# Reading a minibinder's interface with the ATP synthase epsilon subunit

The surface this binder covers has two parts: a sheet of strands edged by loops, and a helical stretch where leucines and valines lie among charged side chains. It belongs to the epsilon subunit of bacterial F0F1 ATP synthase. Every structure and outcome here is computed, and none comes from measurement.

Target: MTLLLSVPTGVVLDVPVTKVSGESDRGSFTLLPRHADGAMLLRPGLLSYVGEDGAEVFVAVDEGVLVKAGEQVRVACMRAVVAGDLEGARSALARHLRERSEHERKARSVLMALEADVLRRLGELR

Starting binder: MEEKRELLRLFESEDSEKIYHFYQILWQAMREAGIDVDNLPPGFSSPIFLEIFLRMLELRKENPEISEEELLERAREIFRKVKELLNQ

Structure prediction before any mutation:
Amino acid sequence: MTLLLSVPTGVVLDVPVTKVSGESDRGSFTLLPRHADGAMLLRPGLLSYVGEDGAEVFVAVDEGVLVKAGEQVRVACMRAVVAGDLEGARSALARHLRERSEHERKARSVLMALEADVLRRLGELR
Amino acid sequence: MEEKRELLRLFESEDSEKIYHFYQILWQAMREAGIDVDNLPPGFSSPIFLEIFLRMLELRKENPEISEEELLERAREIFRKVKELLNQ
């Protein structure tokens, strides 16, 4: 099984893995090679994978999408930080959540304006 | 959010590989609208991007004949508006 993780600036990971774990909008998940194909939304949280050598690697991720197609797992998210250990990954996640919280009011205001002006019209034009 | 729950059902009904590619196509639209992905504007966050992505995914599903080029054009328009709103 392979894990491809991309952010807007490029590919962060392209590695063989035996297991991928993380947090989705529906709760925690674990993907093994035989897991059913599909897509899910990722919450901001820790993503982890186990390499072929048995080592576990932790990644702090933002909201994004995960797609499993056969033995190929692809993740696209706005930000990702690969950490040397769990503590490093937790620190990166905490920084990310703090930055997100600091801008939450503005982000909500932008979304409300978009719904009124653009997103509503987009849905009507189908 | 209520809208978020409704849009999540679209993931279960879409070709999963197309979902991944569509997410990346919107990154292209964001860059082409002039949003600096290395230095995201204050207030721009993954919730804004995710909401736009889910709405564009819904549009594509409801209008399967729409071309990728037209989807990109509409996405660029939305991200240009986002950039404008963030500067207010």
């Amino acid at each position: 099984m392979t894990l491809l993780l991309s952010v807007p600036t490029g590919v962060v990971l392209d590695v063989p893995v035996t297991k991928v774990s993380g947090e989705s909008d529906r709760g925690s998940f674990t993907l093994l090679p035989r897991h059913a194909d599909g897509a899910m939304l990722l919450r901001p949280g820790l993503l982890s994978y186990v390499g072929e050598d048995g080592a576990e690697v932790f990644v702090a991720v933002d909201e994004g999408v995960l797609v499993k197609a056969g033995e190929q797992v692809r993740v696209a998210c706005m930000r990702a930080v690969v950490a040397g250990d769990l503590e490093g990954a937790r620190s990166a996640l905490a920084r990310h959540l703090r930055e997100r919280s600091e801008h939450e009011r503005k982000a909500r205001s932008v979304l409300m304006a978009l719904e009124a002006d653009v997103l509503r019209r987009l849905g009507e034009l189908r | 959010m209520e809208e978020k729950r409704e849009l999540l059902r679209l993931f279960e009904s879409e070709d999963s590989e197309k979902i991944y590619h569509f997410y990346q196509i919107l990154w292209q639209a964001m860059r082409e609208a002039g949003i600096d992905v290395d230095n995201l504007p204050p207030g721009f966050s993954s919730p804004i991007f995710l909401e736009i992505f889910l709405r564009m995914l819904e549009l594509r599903k409801e209008n399967p004949e729409i071309s990728e080029e037209e989807l990109l054009e509409r996405a660029r328009e939305i991200f240009r508006k986002v950039k404008e709103l963030l500067n207010q």

The binder has 88 residues and four helices. Each mutant is built on, and compared with, the best design so far, called the incumbent. Substitutions always refer to the binder.

## Mutant 1

Problem: What does F11T/E51Y/E62L do to the starting design?

Solution: Predicted binding is about the same, so the start remains the incumbent. Tyr51 removes a negative charge near the target's Glu115 and adds contact with its Leu114. Meanwhile, the small Thr11 loses the target's Leu41 and Val65, Leu62 leaves its Arg126, and two salt bridges disappear elsewhere. Gains and losses may cancel.

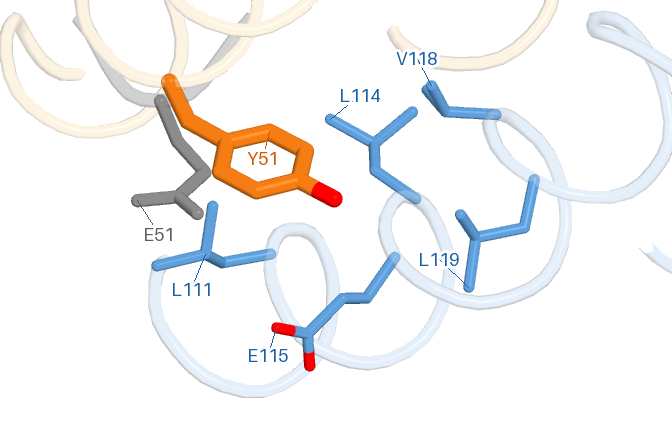
E51Y beside the target's Leu111, Leu114 and Glu115, with the old side chain gray, the new one orange and target residues blue. These views use one predicted model apiece and draw its polar contacts as dashes; a bond that most other predictions lack is treated as absent in the text.

## Mutant 2

Problem: How does R31K/F44H fare?

Solution: The modelled interaction hardly changes, and the incumbent stays. Lys31, in helix 2, keeps arginine's hydrogen bond to the backbone of the target's Pro8 and also rests against that residue. In the following loop, His44 gives up phenylalanine's contact with the target's Met78, which appears dispensable.

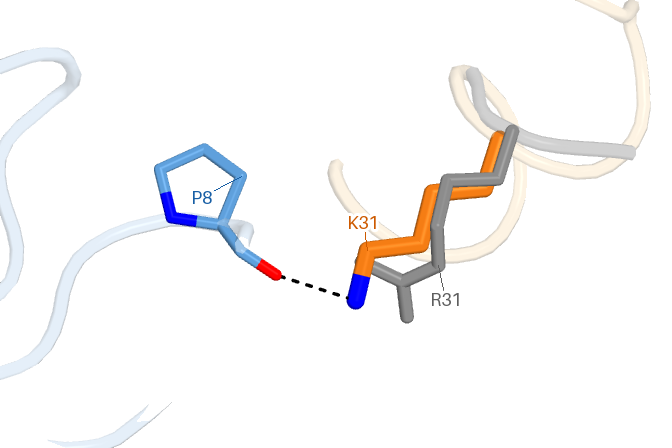
R31K with the target's Pro8.

## Mutant 3

Problem: What follows from G43R/Q88M, in a loop and at the chain's end?

Solution: Predicted binding holds level, and neither substitution is kept. Arg43 lies against the target's His103, which glycine only grazed. Met88 loses the terminal residue's backbone hydrogen bond to the target's Lys106, perhaps offsetting that gain.

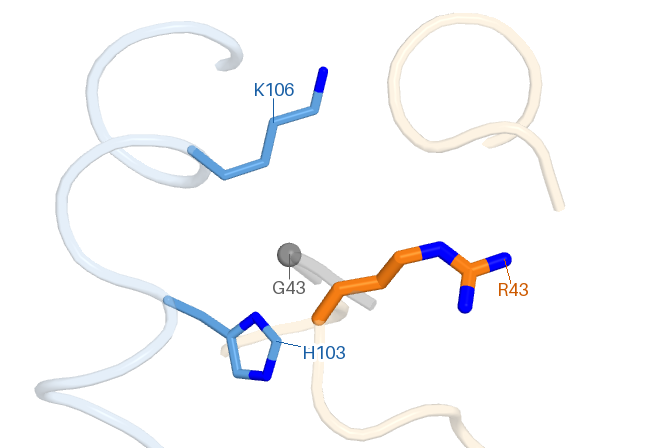
G43R with the target's His103 and Lys106.

## Mutant 4

Problem: How does helix 4 respond to I78Y/V82M?

Solution: This mutant is predicted to bind more weakly and is dropped. The binder's Ile78 touched the target's Val118 and Leu122, whereas tyrosine retains only Val118. Met82 keeps the target's Leu114 and adds Val110. Two larger side chains may fit poorly between these helices, though their effects cannot be separated.

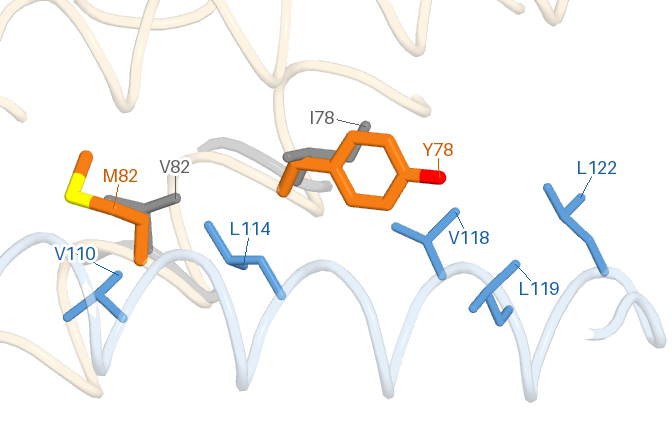
I78Y/V82M with the target's Val110, Leu114, Val118 and Leu122.

## Mutant 5

Problem: What is the effect of P42L/F49L/L59K?

Solution: The modelled interaction gets weaker, so the incumbent stands. Leu42 and Leu49 retain their target partners, His103 and Met78, and Lys59 gains a hydrogen bond to the backbone of the target's Leu122. Elsewhere, the binder's Met30 loses the target's Pro8 and its Leu85 loses Leu114. Replacing a rigid proline and a large aromatic ring might loosen the binder's packing.

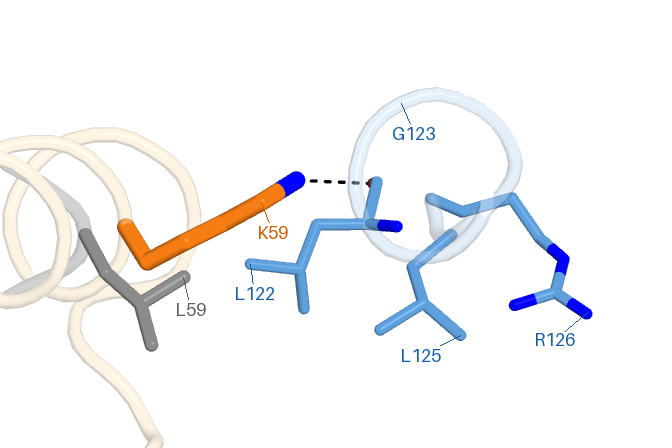
L59K with the target's Leu122, Leu125 and Arg126.

## Mutant 6

Problem: What happens with S16P/W27D/V37P, in and just after helix 2?

Solution: Predicted binding barely moves, and nothing is carried forward. The binder's Trp27 spanned the target's Ser6 to Pro8 and Ala76 to Met78, but aspartate touches only Pro8. Pro16 loses the target's Val67, while Pro37 adds its Thr9. The tryptophan's broad footprint seems less important than it looks.

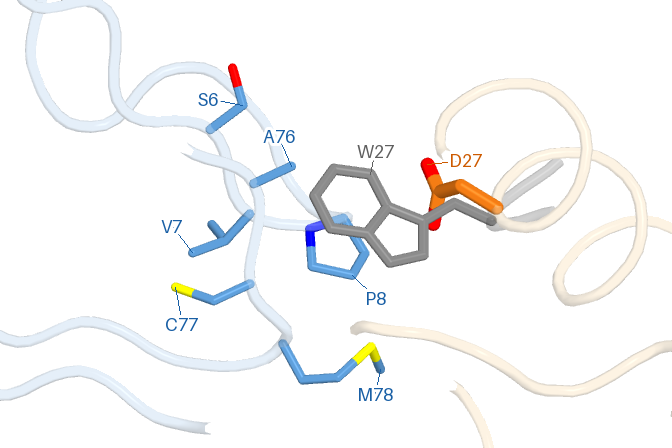
W27D with the target's Ser6, Val7, Pro8, Ala76, Cys77 and Met78.

## Mutant 7

Problem: Does L8T/E62A/L85K shift the balance?

Solution: The modelled interaction is essentially unchanged, as is the incumbent. Thr8 and Ala62 only brush their former target partners, Leu41 and Arg126. Lys85 keeps the target's Ala113 but loses Val110, Leu114 and a backbone hydrogen bond to Lys106. The binder's Val82 and Leu86 pick up Val110 and Lys106 respectively, which may compensate.

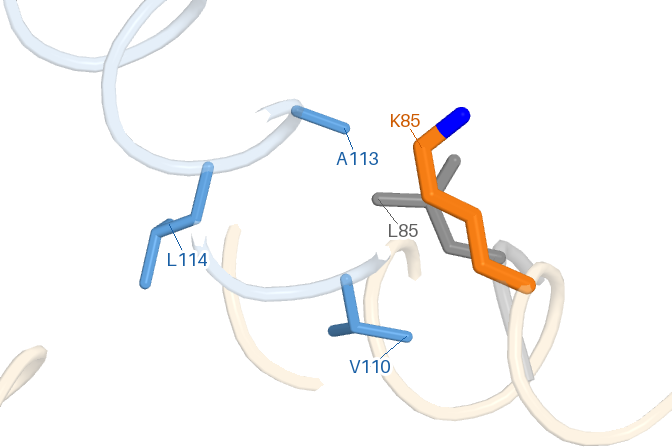
L85K with the target's Val110, Ala113 and Leu114.

## Mutant 8

Problem: Where does L8Q/F11D/L85F leave the design?

Solution: It is predicted to bind about as tightly as the incumbent and is set aside. Gln8 leaves the target's Leu41. Asp11 trades hydrophobic packing for a salt bridge to the target's Arg26, while the binder's Glu12 loses its own bridge to that arginine. Phe85 holds the target's Val110 and Ala113 but not Leu114 or Lys106.

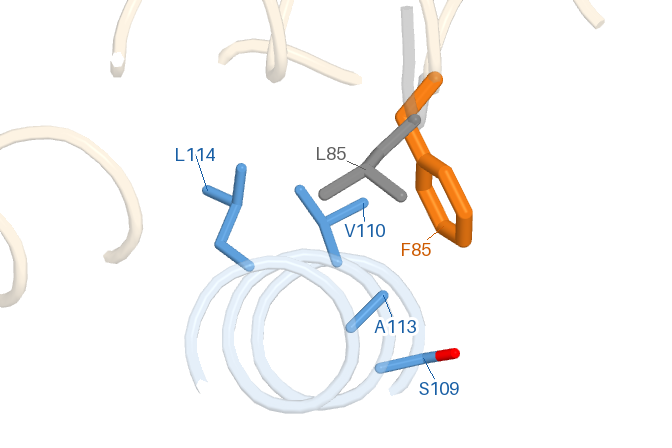
L85F with the target's Val110, Ala113 and Leu114.

## Mutant 9

Problem: What comes of F11L/S16P?

Solution: No clear change in binding is predicted, so the incumbent remains. Leu11 just skims the target's Ala39, where phenylalanine covered Ala39, Leu41 and Val65. Pro16 preserves serine's contacts with the target's Gly38 and Val67. Proline often suits the beginning of a helix, which may explain its tolerance here.

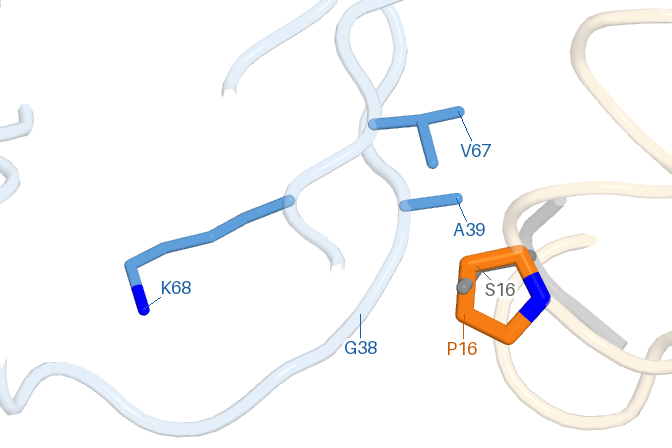
S16P with the target's Gly38, Ala39 and Val67.

## Mutant 10

Problem: How does Y20L/P42K/R74Y compare?

Solution: The modelled interaction stays level, and the mutant is not adopted. Leu20 still touches the target's Val67 and Arg74, but loses Ala76 and, lacking a hydroxyl, the hydrogen bond to Ser6. That bond therefore looks optional. Lys42 keeps the target's His103, and the binder's Tyr74 meets Arg121 instead of Leu122.

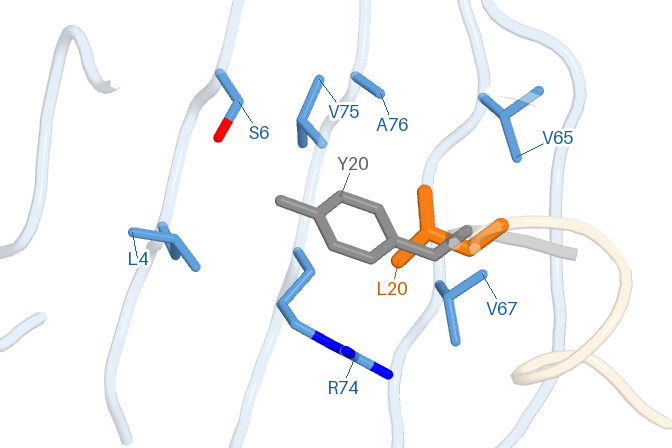
Y20L with the target's Ser6, Val67, Arg74 and Ala76.

## Mutant 11

Problem: What does E3F/R31K bring?

Solution: This mutant is predicted to bind more tightly and becomes the incumbent. The binder's Glu3 sat near the target's Glu115; phenylalanine removes that like charge without making a lasting contact itself. Lys31 again touches the target's Pro8 and hydrogen-bonds to its backbone. Reduced repulsion is a plausible reason, since R31K brought no gain alongside F44H, but neither substitution is tested alone.

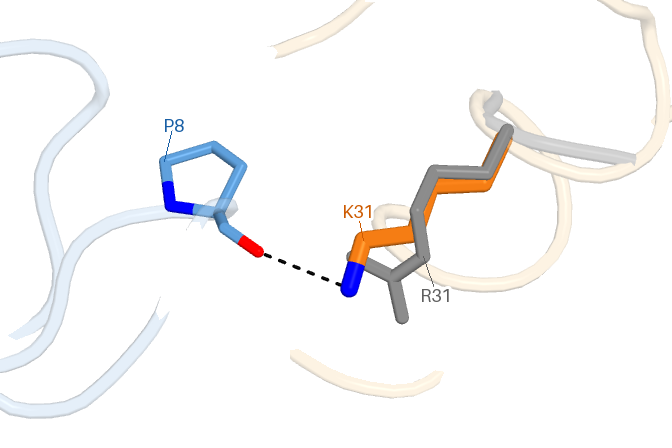
R31K with the target's Pro8.

## Mutant 12

Problem: With E3F/R31K in place, what does S16T/F44Q/E51D do?

Solution: Weaker binding is predicted, and all three are discarded. Thr16 adds the target's Ala39, and the shorter Asp51 keeps Leu111 while escaping Glu115. Gln44 moves from the target's Met78 to His103 and Lys106. Nearby, the binder's Leu40 loses Met78, and its Ser46 and Pro47 lose Glu63. The loop may settle less favorably, but no single cause emerges.

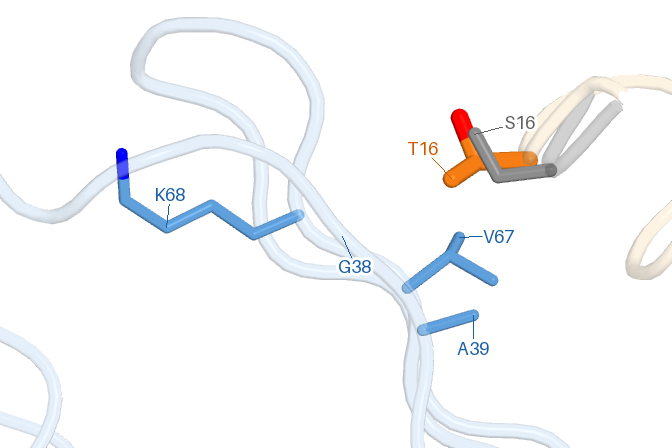
S16T with the target's Gly38, Ala39 and Val67.

## Mutant 13

Problem: What about F44I/E58I/N87E?

Solution: Predicted binding is much as before, leaving the incumbent in place. Binder positions 58 and 87 have no stable target contact with either side chain. Ile44 only grazes the target's Met78, but the binder's Ser45 now touches it and hydrogen-bonds to the target's Asp62, possibly making up the difference.

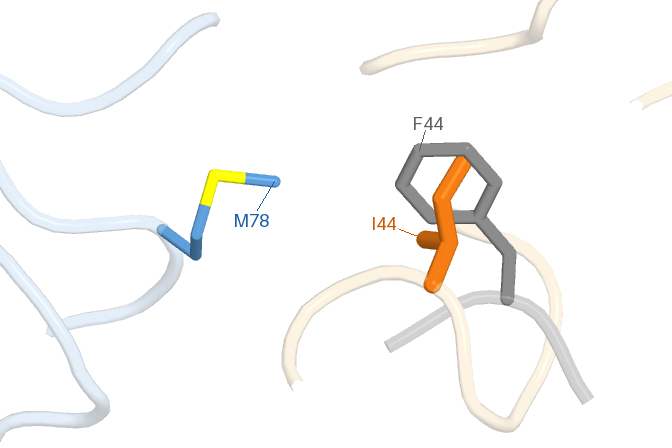
F44I with the target's Met78.

## Mutant 14

Problem: What results from S16P/W27E/L85K?

Solution: The modelled interaction gets stronger, making this the new incumbent. Yet each substituted position shrinks to one target partner: Gly38 for Pro16, Pro8 for Glu27 and Ala113 for Lys85. Elsewhere, the binder's Ile19 gains the target's Ala39 and Val67, and its Arg55 gains Val118, while Leu40 and Phe44 leave the target's Met78. The binder may seat differently, but the contacts do not clearly explain the improvement.

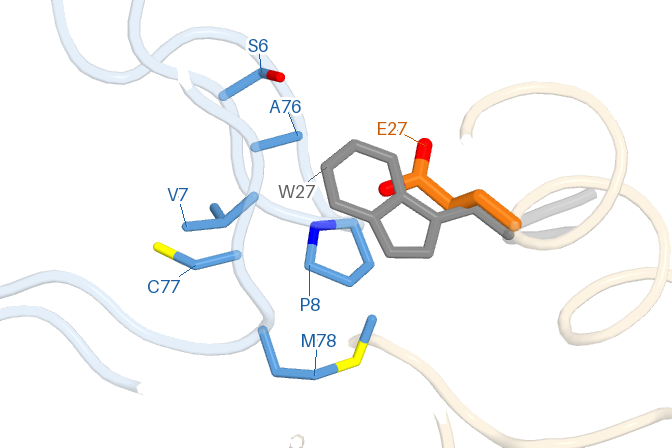
W27E with the target's Ser6, Val7, Pro8, Ala76, Cys77 and Met78.

## Mutant 15

Problem: Starting from this incumbent, how does E2H/E51R/I52F perform?

Solution: It is predicted to bind far more weakly and is rejected. His2, like the glutamate before it, stays off the target. Arg51 turns repulsion from the target's Glu115 into a salt bridge but loses Leu111, and Phe52 adds Val118 to Leu114. However, the binder's Ile48 loses the target's Ala107 and Val110, and its Met1 loses Leu111. The added bulk may displace helix 3.

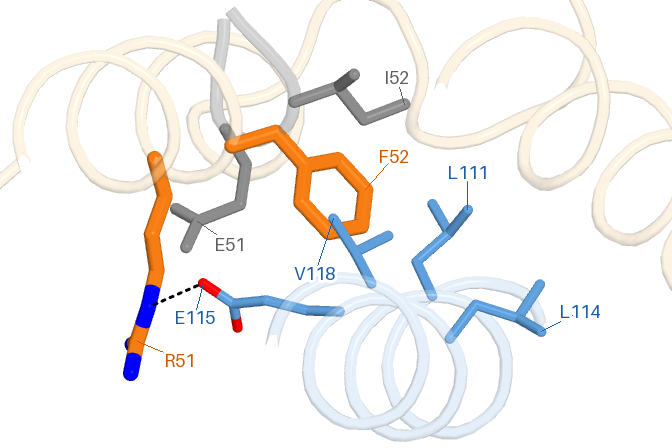
E51R/I52F with the target's Leu111, Leu114, Glu115 and Val118.

## Mutant 16

Problem: How does Y20F/M30K in helix 2 turn out?

Solution: The modelled interaction weakens, so the incumbent holds. Phe20 keeps the target's Val67 and Arg74 and adds Ala76. The binder's Met30 lay against the target's Pro8 and Met78, whereas lysine scarcely reaches Pro8. The binder's Phe49 also loses Met78, and its Ile48 loses Val110. A charge may suit this nonpolar patch poorly, though M30K is not isolated.

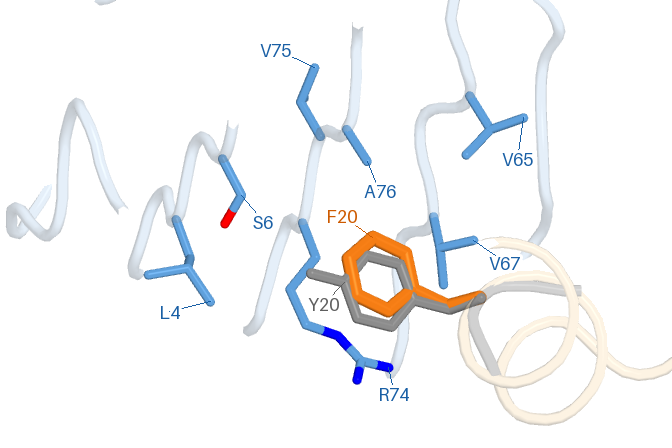
Y20F with the target's Val67, Arg74 and Ala76.

## Mutant 17

Problem: What is the outcome of F11I/E12S/R55L?

Solution: Binding is predicted to be weaker, and the mutant is dropped. Ile11 keeps the target's Ala39 and Met40 but loses Leu41 and Val65. Ser12 escapes the target's Asp25 while forfeiting the salt bridge to Arg26, and Leu55 cannot pair with its Glu115. Both bridges also vanished in mutant 1 without a net penalty, so their loss is at best a partial explanation.

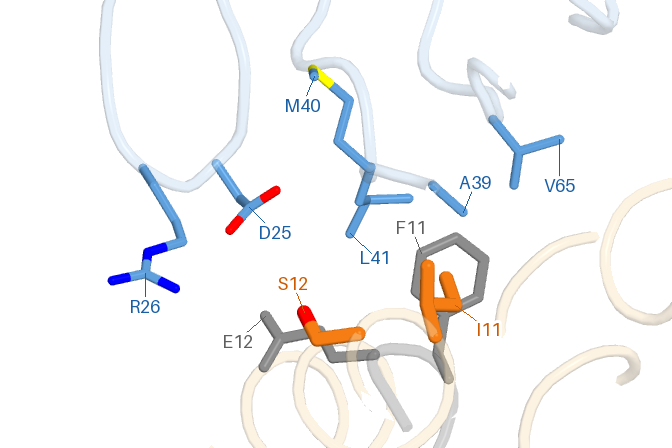
F11I/E12S with the target's Asp25, Arg26, Ala39, Leu41 and Val65.

## Mutant 18

Problem: What happens when Y20F/Y23F/S46M removes three hydroxyl groups?

Solution: The modelled interaction becomes much weaker, and nothing is retained. Both phenylalanines keep the tyrosines' target contacts. The binder's Ser46, at the start of helix 3, hydrogen-bonded to the target's Asp62 and the backbone of Glu63. Methionine loses both bonds and lies against Glu63, Gly64, Cys77 and Met78. This site may need a small polar residue, although the other substitutions could contribute.

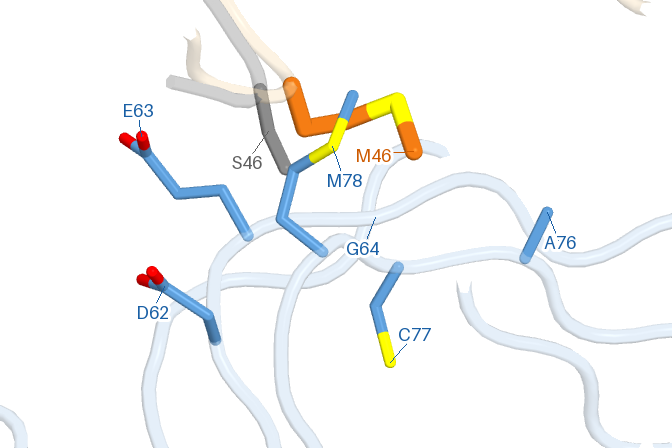
S46M with the target's Asp62, Glu63, Gly64, Cys77 and Met78.

## Mutant 19

Problem: How does helix 3 take I48W/L54Y?

Solution: Far weaker binding is predicted, so the incumbent stays. The binder's Ile48 nestled among the target's Ala107, Val110 and Leu111, while tryptophan touches only Leu111. Tyr54 loses leucine's faint contact with the target's Leu41. Large rings probably fit this helix poorly, but the pair cannot be disentangled.

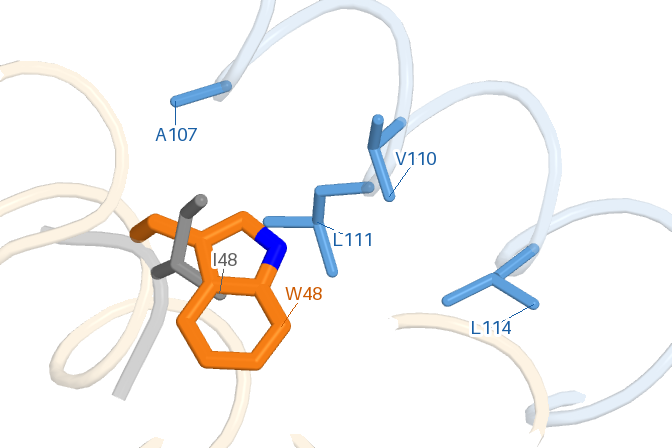
I48W with the target's Ala107, Val110, Leu111 and Leu114.

## What the target wants

The best design is mutant 14, carrying E3F/S16P/W27E/R31K/L85K. It is predicted to bind far more tightly than the start, and its interface is modelled with confidence.

Final binder: MEFKRELLRLFESEDPEKIYHFYQILEQAMKEAGIDVDNLPPGFSSPIFLEIFLRMLELRKENPEISEEELLERAREIFRKVKEKLNQ

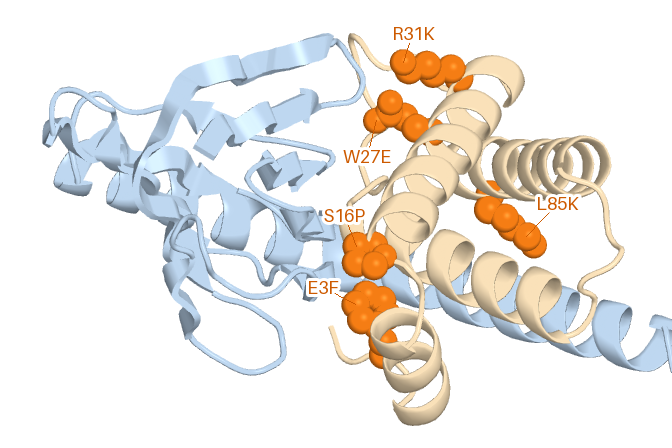
The final complex, with the target pale blue, the binder pale orange and side chains that differ from the start as orange spheres.

Every mutant combines substitutions, so these preferences are inferences. Along the target's helical stretch, the predictions favor compact hydrophobic side chains: the binder's Ile48, Ile52 and Val82 cover the target's Ala107, Val110, Leu111 and Leu114. At the target's Asp62 and Glu63, they favor a small hydrogen-bond donor, the binder's Ser46. Against its Met78, they favor nonpolar partners such as the binder's Met30 and Phe49.

The binder's Phe11, Ile19, Tyr20 and Tyr23 cover the target's strands around Ala39, Val65 and Val67, though positions 11 and 20 can tolerate smaller residues. The binder's Glu12, Glu17, Arg55 and Lys81 pair with the target's Arg26, Arg74, Glu115 and Asp117. The predictions also favor proline at binder position 16 together with glutamate at 27 and lysine at 85, and an uncharged residue at 3 together with lysine at 31.

They discourage extra bulk at binder positions 46, 48, 52, 78 and 82, a charge at 30, and new salt bridges that come at the expense of close hydrophobic packing.